Mutations in an antibody Fv modelled against elongation factor P hydroxylase

A protein surface that mixes loops with helices, and charged side chains with aromatic ones, makes competing demands on a binder. Nonpolar groups need close cover, while any polar group taken out of water needs a new partner. Such was the site considered here, on elongation factor P hydroxylase from Pseudomonadota. All structures and effects came from computational prediction, and none was confirmed by experiment.

Target sequence: MSAAGSVASTQDVSSPLCVKRVEAVFSRCFLARANTRLSGGYAEPLYLPAEKTGQMNVLRYREDFFASALHEVAHWCIAGSTRRLQTDFGYWYAPDGRNVAQQQAFENVEYKPQALEWFFARACGHNFRISADNLDGSAAGQGLNDAFELRVLVQAKHWCRVGLPPDGSLFFRALCREFGAEGSLNCLEFSLSSLK

Starting Fv: VH: QVQLQQSGAELSKPGASVKMSCKASGYTFTSHLMHWIKQRPGQGLEWIGYIDPKSGKTEYNQNFKDKATLTADKSSSTAYMELSSLTSEDSAVYYCARLNAIKAYWGQGTTLTVSS VL: DIQLTQSPSSLAVSAGDNVTMSCKSSQSLLMGRRFKNNLAWYQQKPGQSPKLLIYWGSKRYSGVPDRFTGSGSGTDFTLTISRVQVEDLAIYYCHQPTVRSTFGGGTKLEIK

The two are predicted to dock like this:
């Protein structure tokens, strides 16, 4: 894994070894503070609060996918302490045929976590991609996807100015130390062209 | 094992207040929401509200905002519900419950009878 | 808030029959990130606290016999009990377990 100034332009951090580094960073930040571990190898993501004394909360991500790990940590950081008391944070959305209210609820849930995931991806040298599970394939879906990308971009630029939320800031800085990236927010640039 | 032990039956007069308890054991009390549910005789389950025991944050069903007050004592791992201005409509069994999408633990219920 | 409507309000059947009951949600309960239906079924026998039977729309809770089957998706859900037994006498509730929790009105199952 290269530091700033390396000629290696992109590292594929999706390998199992790279994902284990993200798990280690998560444990350093949150194992003691939040009694939570990050764990891969699952068919789909899920958050499971500890059921009994002596157990830990488990934040599950898909298989060994680096992007899945970052995505789930971003959601976890944004959810806050009350929502972390629920399995899967209590989220919902309609996969197909969302009405206007359902689409707004989706965007309100997703835009901050995905903006935060973008910072995590930059810390790791990983290419960030928008996760828009329910918008594929229609003309109306394409228009909504473009608007959502802009909303994510606006949020990322806002955080460059004002700073990340506390848990996100902690994890972002720890990722930067692990992967050798610049941790200063005012040195980061975000653009729609980097989403393509 | 996870257990929720509720306080005993209550007999009250109209206009009074009552406070009932739910003692949790077998898990970290501050790591889960505590819900309260009302069930009148022969009737269905009606959600009253929840308390987050760590922060004290509460949310209520609109029908109970002026009726119920939820509190929690972290040191004793006990949740409380106070019902005010009692009427005969408040005669019911009241449950505390630790609920999420995949698990449920219910107390045994506290029966409240409001009679003149 | 999400409203859950159960039907019928009661059923009377003979032991050995199959029964079906319905729960309809005012909003889709399909969680988009994981495609899980956020819907549970509970059994409440006379004098007892409710017990979880089914979660995520179709997954049986530990110890629940396989004659209990949850199905459906989105807004329309069904609980089916095959070969009903006398101990299945209960009221059955559907429940959506977000932080602002809601219950259906219940379906009472009686054995003739």

Residues were numbered sequentially along each chain. Those marked heavy or light belong to the antibody, and all others to the target. Each mutant was built on, and compared with, the best design so far, called the template. The first template was the starting Fv, which could not be placed reliably on the target and so had no assignable contacts.

Light R33L exchanged a positive charge in CDR-L1 for a branched hydrocarbon. The mutant ranked lower. Its placement was just as uncertain, so no contact could explain the difference.

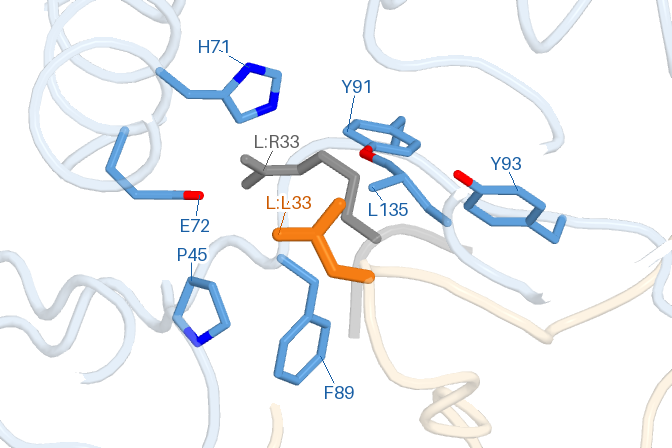
Light R33L near target E72, F89 and Y91, with the old side chain gray, the new one orange and target residues blue, as in all close-ups. In every panel, a dashed line is a polar contact in that particular model; some don't hold up in repeat predictions, and the text doesn't count them.

Heavy T28I + S31T enlarged two small polar residues in CDR-H1, and the pair was expected to hurt. The binding mode remained undefined, and the two effects could not be separated.

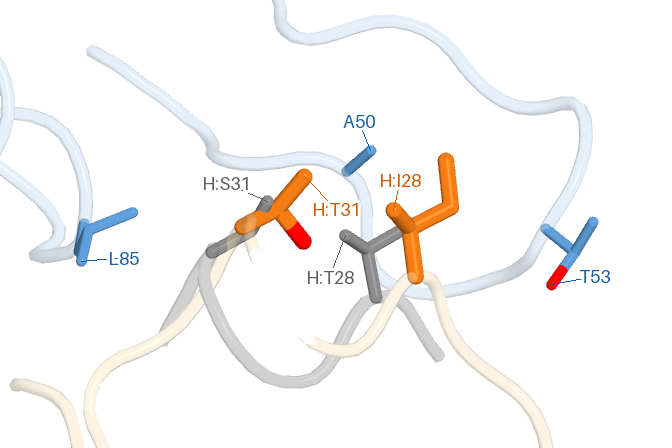
Heavy T28I + S31T with target A50, T53 and L85.

Heavy D52Q + R98P neutralized an acid in CDR-H2 and put proline at the base of CDR-H3. This mutant was inferior by the score, again without a dependable structure to interpret.

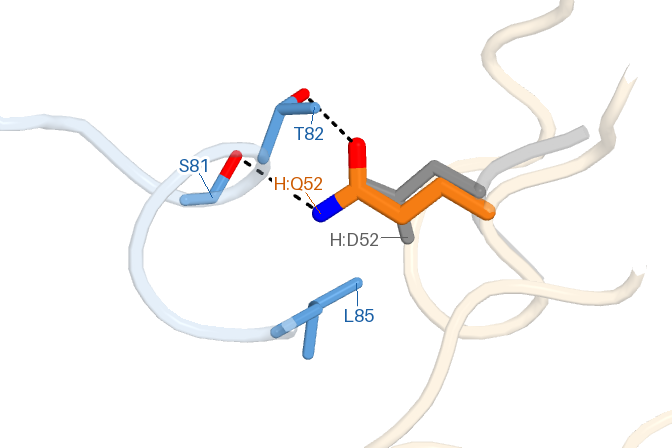
Heavy D52Q beside target S81, T82 and L85.

Heavy Y27M replaced an aromatic ring in CDR-H1 with a flexible thioether. It was predicted to be damaging, for reasons that the still unsettled complex did not reveal.

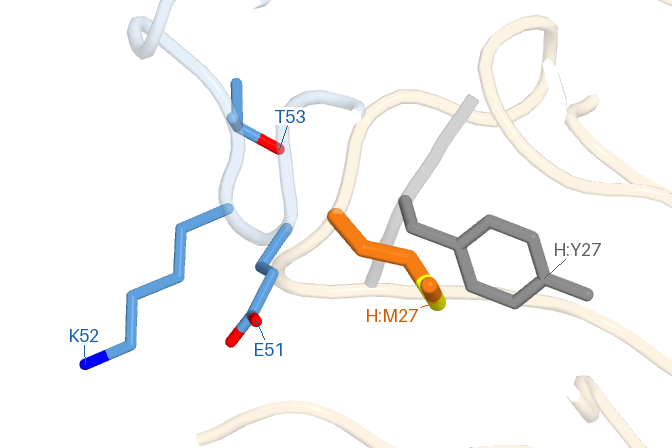
Heavy Y27M with target E51, K52 and T53.

Heavy D52Y + light G32K brought larger side chains into CDR-H2 and CDR-L1. The combination ranked lower and gave no trustworthy orientation, leaving the starting Fv as the template.

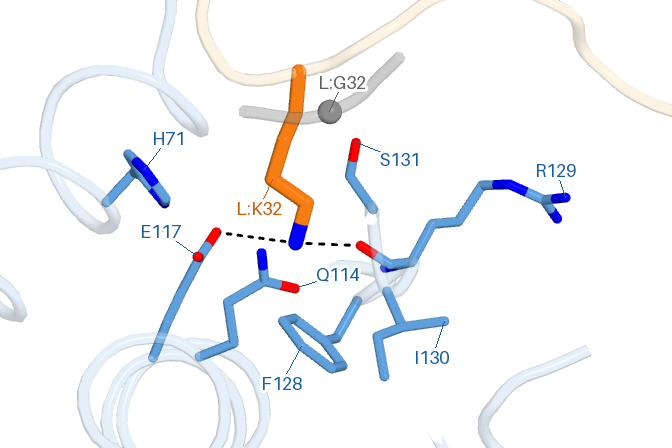
Light G32K near target H71, E117 and F128, with the old binder laid onto the new pose.

Light V99M lengthened a nonpolar side chain in CDR-L3. It was predicted to boost binding greatly, and the mutant became the template. The Fv now took up a well-defined position, with the methionine against R83 and Q86. Being longer and more flexible than valine, it probably reached the hydrocarbon portions of those polar side chains, although so small a patch may not account for the whole gain.

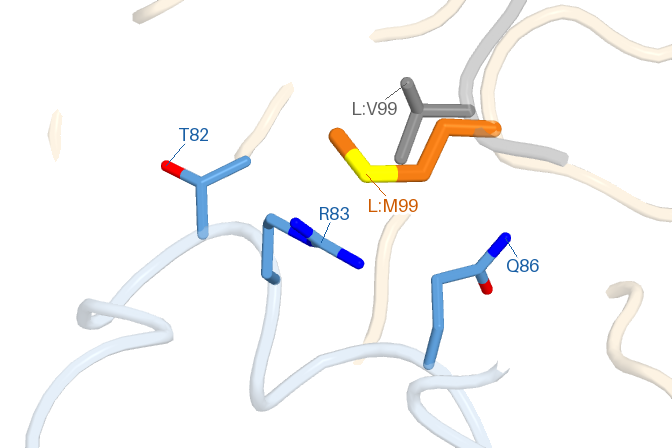
Light V99M with target T82, R83 and Q86.

Light P97A altered a nearby CDR-L3 residue whose backbone hydrogen-bonded to Q86. The mutation was expected to hurt. Alanine only grazed Q86, heavy A101 shifted from T87 to F89, light M31 shifted from W92 to F89, and light W56 also met F89. The proline ring may have held the loop in shape for a hydrogen bond that the new packing did not make up for.

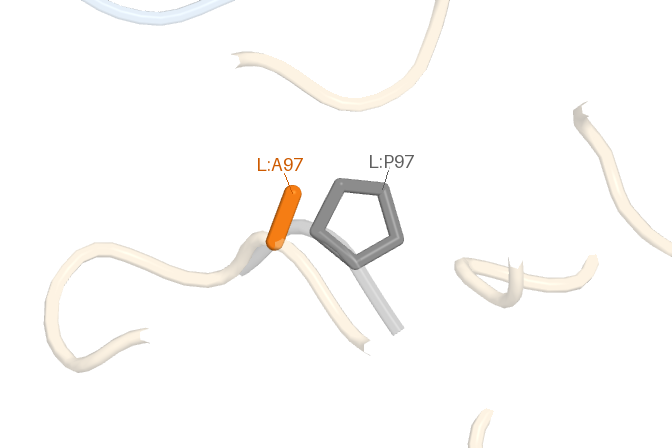
Light P97A, with no target residue close enough to be drawn.

Heavy N100L substituted a CDR-H3 asparagine that lay against T87 and hydrogen-bonded to it. The mutant was inferior by the score. Leucine rested on P49 instead. Heavy H35 and the heavy L99 backbone gained hydrogen bonds to Q86, but heavy Y105 left E51 and light R33 lost its salt bridge with E72. Leucine resembles asparagine in size but cannot pair with a threonine hydroxyl, which plausibly let the interface slip.

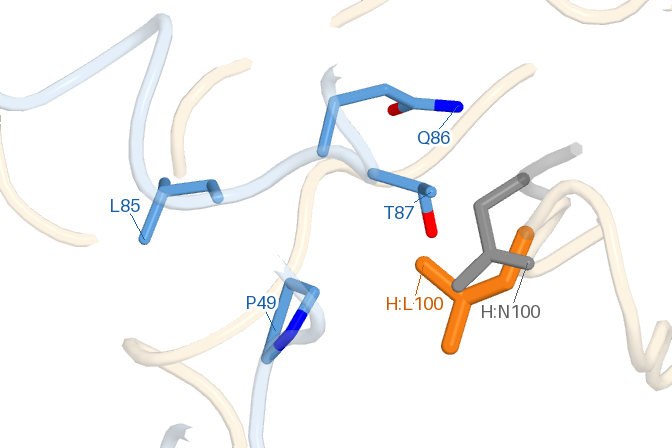
Heavy N100L among target P49, L85, Q86 and T87.

Heavy Y50D + light R34P changed two interface residues. The tyrosine had leaned on T82, while the arginine had formed salt bridges with E72 and D88, hydrogen-bonded to the P45 backbone and lain along P45, L46 and D88. The pair was predicted to diminish binding sharply. The complex could no longer be modelled with confidence. Removing a cation from between two acids was a likely cause, but the stiffened loop or the missing aromatic ring could also have contributed.

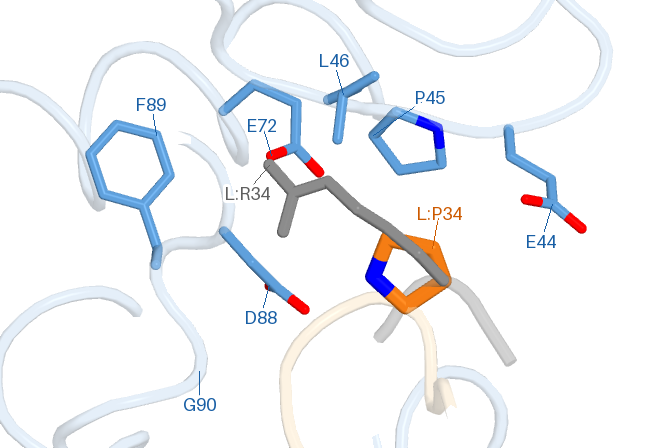
Light R34P with target P45, L46, E72 and D88.

Heavy Y27Q + R98H acted where the Fv met the target loop from E51 to T53. The tyrosine had covered K52 and hydrogen-bonded to T53 through its backbone, and the arginine had held E51 by a salt bridge and a hydrogen bond to its backbone. The mutant ranked far lower. Glutamine merely brushed the loop, histidine made no lasting contact, and heavy G26 lost its hydrogen bonds to T53. Shorter and mostly neutral, histidine was presumably a poor partner for E51, though both mutations may have loosened this edge.

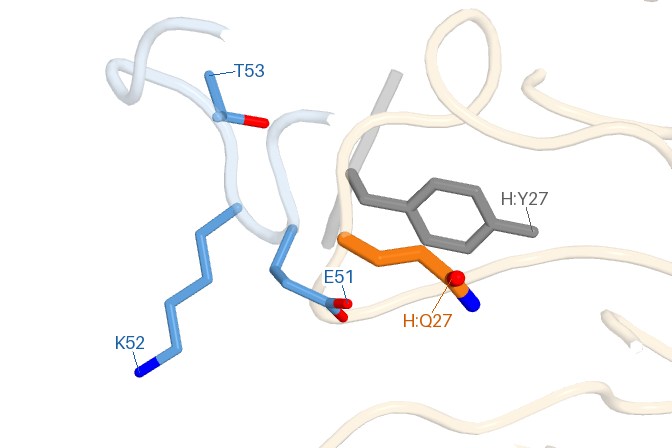
Heavy Y27Q facing target E51, K52 and T53.

Heavy Y27R + S31D put charges in place of the same tyrosine and of a serine in marginal contact with P49 and L85. It was predicted to be severely damaging. No reliable arrangement of the complex survived. Arginine beside K52 and aspartate near nonpolar residues were both plausible mismatches, but neither was tested alone.

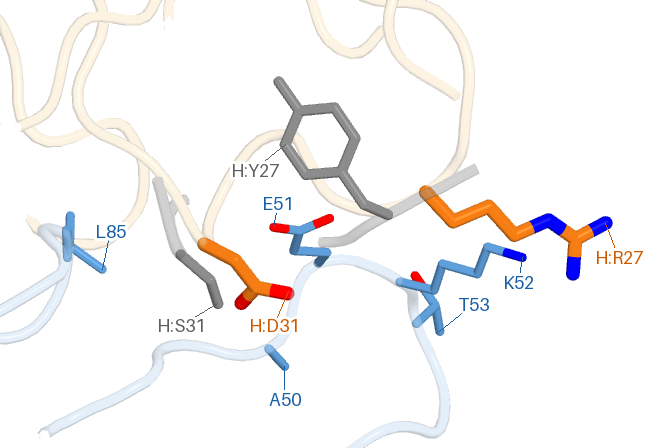
Heavy Y27R + S31D with target A50, E51, K52, T53 and L85.

Light G32P changed a CDR-L1 glycine whose backbone hydrogen-bonded to Y91 and Y93. The mutation was expected to help and was carried forward alongside light V99M. Proline gave up those bonds and nestled against W92, Y93, F106 and V109. Light R33 gained a hydrogen bond to H75 and a salt bridge with E110, and light L30 moved from P95 to Q102. The ring probably both covered a hydrophobic patch and steadied the loop, presenting the neighboring arginine to its partners.

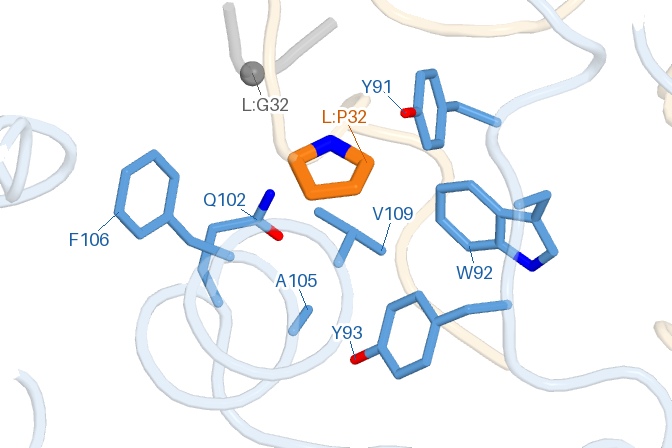
Light G32P among target Y91, W92, Y93, F106 and V109.

Light L29A + R100K involved a CDR-L1 leucine with no persistent target contact and a CDR-L3 arginine at the fringe of P95. The mutant ranked lower. Alanine came just within reach of Y93, lysine held no contact, and light M31 returned to W92. These small shifts hardly explained the result, and the leucine may have supported its loop from within.

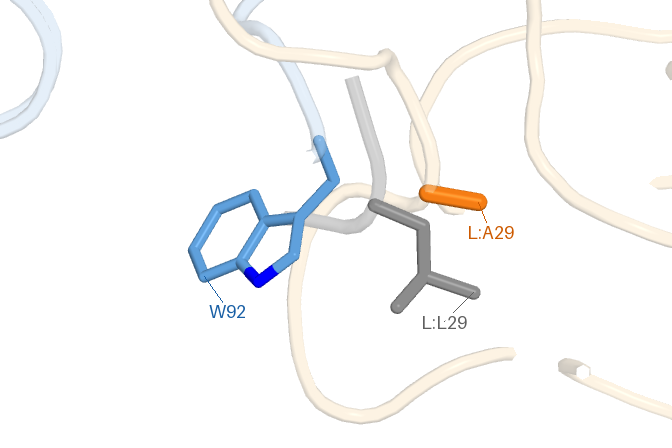
Light L29A near target W92.

Heavy Y27R + K103R replaced the tyrosine at K52 and T53 together with a CDR-H3 lysine that lay against E51. It was predicted to diminish binding. Heavy R103 formed a salt bridge with E51, but heavy R98 lost its own bonds to that residue. Heavy R27 touched only T53, and the backbone-to-backbone bond from heavy G26 to T53 disappeared. The new ion pair seemed to displace an existing one, while the tyrosine's cover of K52 went unreplaced.

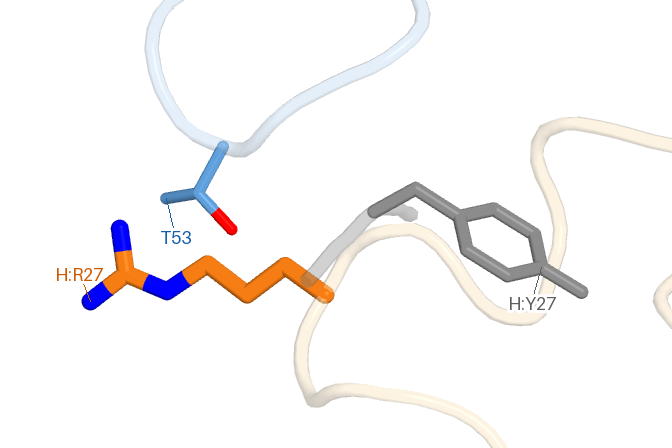
Heavy Y27R beside target T53, with the old binder laid onto the new pose.

Heavy N100D + light M31N changed the asparagine bonded to T87 and a methionine that skimmed D88, Y91 and Q102. The pair was predicted to be advantageous and joined the template. Aspartate kept the asparagine's contacts and added a hydrogen bond to the T87 backbone, although heavy A101 drew away from T87. Light N31 remained peripheral. A carboxylate can accept bonds from both a hydroxyl and a backbone amide, which would fit the contrast with heavy N100L, but the gain could not be assigned to either mutation alone.

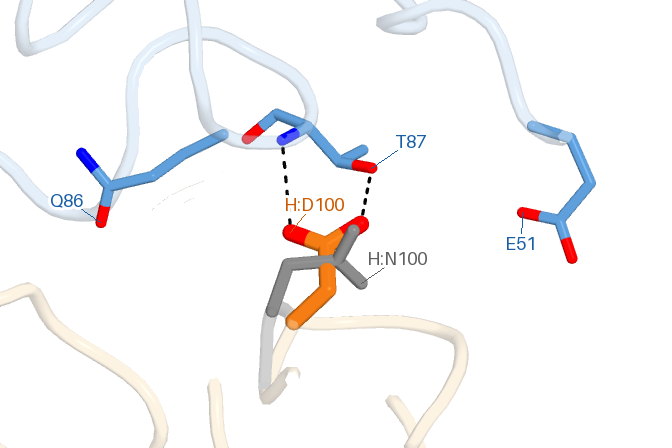
Heavy N100D with target E51, Q86 and T87.

Heavy H32I + K103P replaced a CDR-H1 histidine that sat on P49 and hydrogen-bonded to the A50 backbone, along with the lysine, by then salt-bridged to E51. The mutant was far inferior by the score. Its position on the target became indeterminate. Neither new side chain could supply the polar bond of its predecessor, and proline may also have distorted CDR-H3.

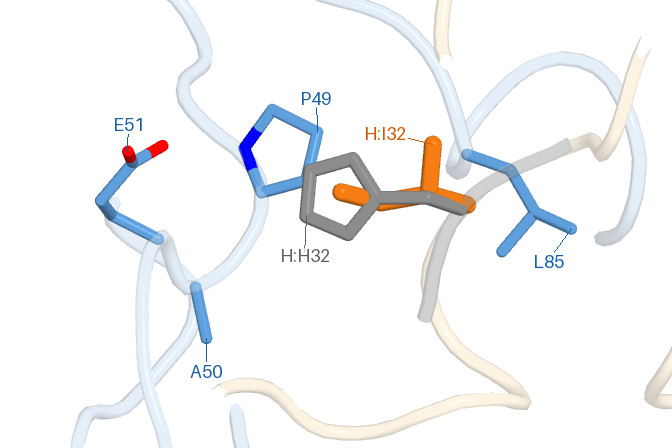
Heavy H32I near target P49, A50, E51 and L85, with the mutant laid onto the earlier design's pose.

The best design overall carried heavy N100D + light M31N + light G32P + light V99M. It ranked far higher than the starting Fv and had a confidently predicted interface.

Final Fv: VH: QVQLQQSGAELSKPGASVKMSCKASGYTFTSHLMHWIKQRPGQGLEWIGYIDPKSGKTEYNQNFKDKATLTADKSSSTAYMELSSLTSEDSAVYYCARLDAIKAYWGQGTTLTVSS VL: DIQLTQSPSSLAVSAGDNVTMSCKSSQSLLNPRRFKNNLAWYQQKPGQSPKLLIYWGSKRYSGVPDRFTGSGSGTDFTLTISRVQVEDLAIYYCHQPTMRSTFGGGTKLEIK

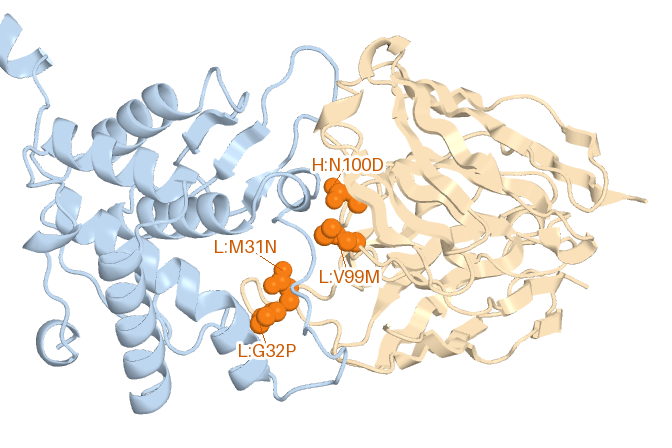
The final complex, with the target pale blue, the binder pale orange and side chains that differ from the start as orange spheres.

The predictions favored a long, flexible nonpolar side chain at light 99, against Q86, and proline at light 32, which in the final model lay against Y91, A105 and F106. These were the two gains traced to single mutations. Proline was also preferred to alanine at light 97. Opposite T87, the models favored a small hydrogen-bonding residue at heavy 100, with aspartate in the best design.

The target's acids were best met by cations: light R33 and R34 at E72 and D88, with light R33 also reaching E110, and heavy R98 and K103 at E51. Heavy Y27 and H32 lined the loop from P49 to T53, and heavy Y50 rested on T82. Support for keeping these residues came mostly from paired mutations and was therefore less specific. The predictions disfavored removing those cations or rings, making heavy 100 hydrophobic, and introducing proline at the expense of a salt bridge.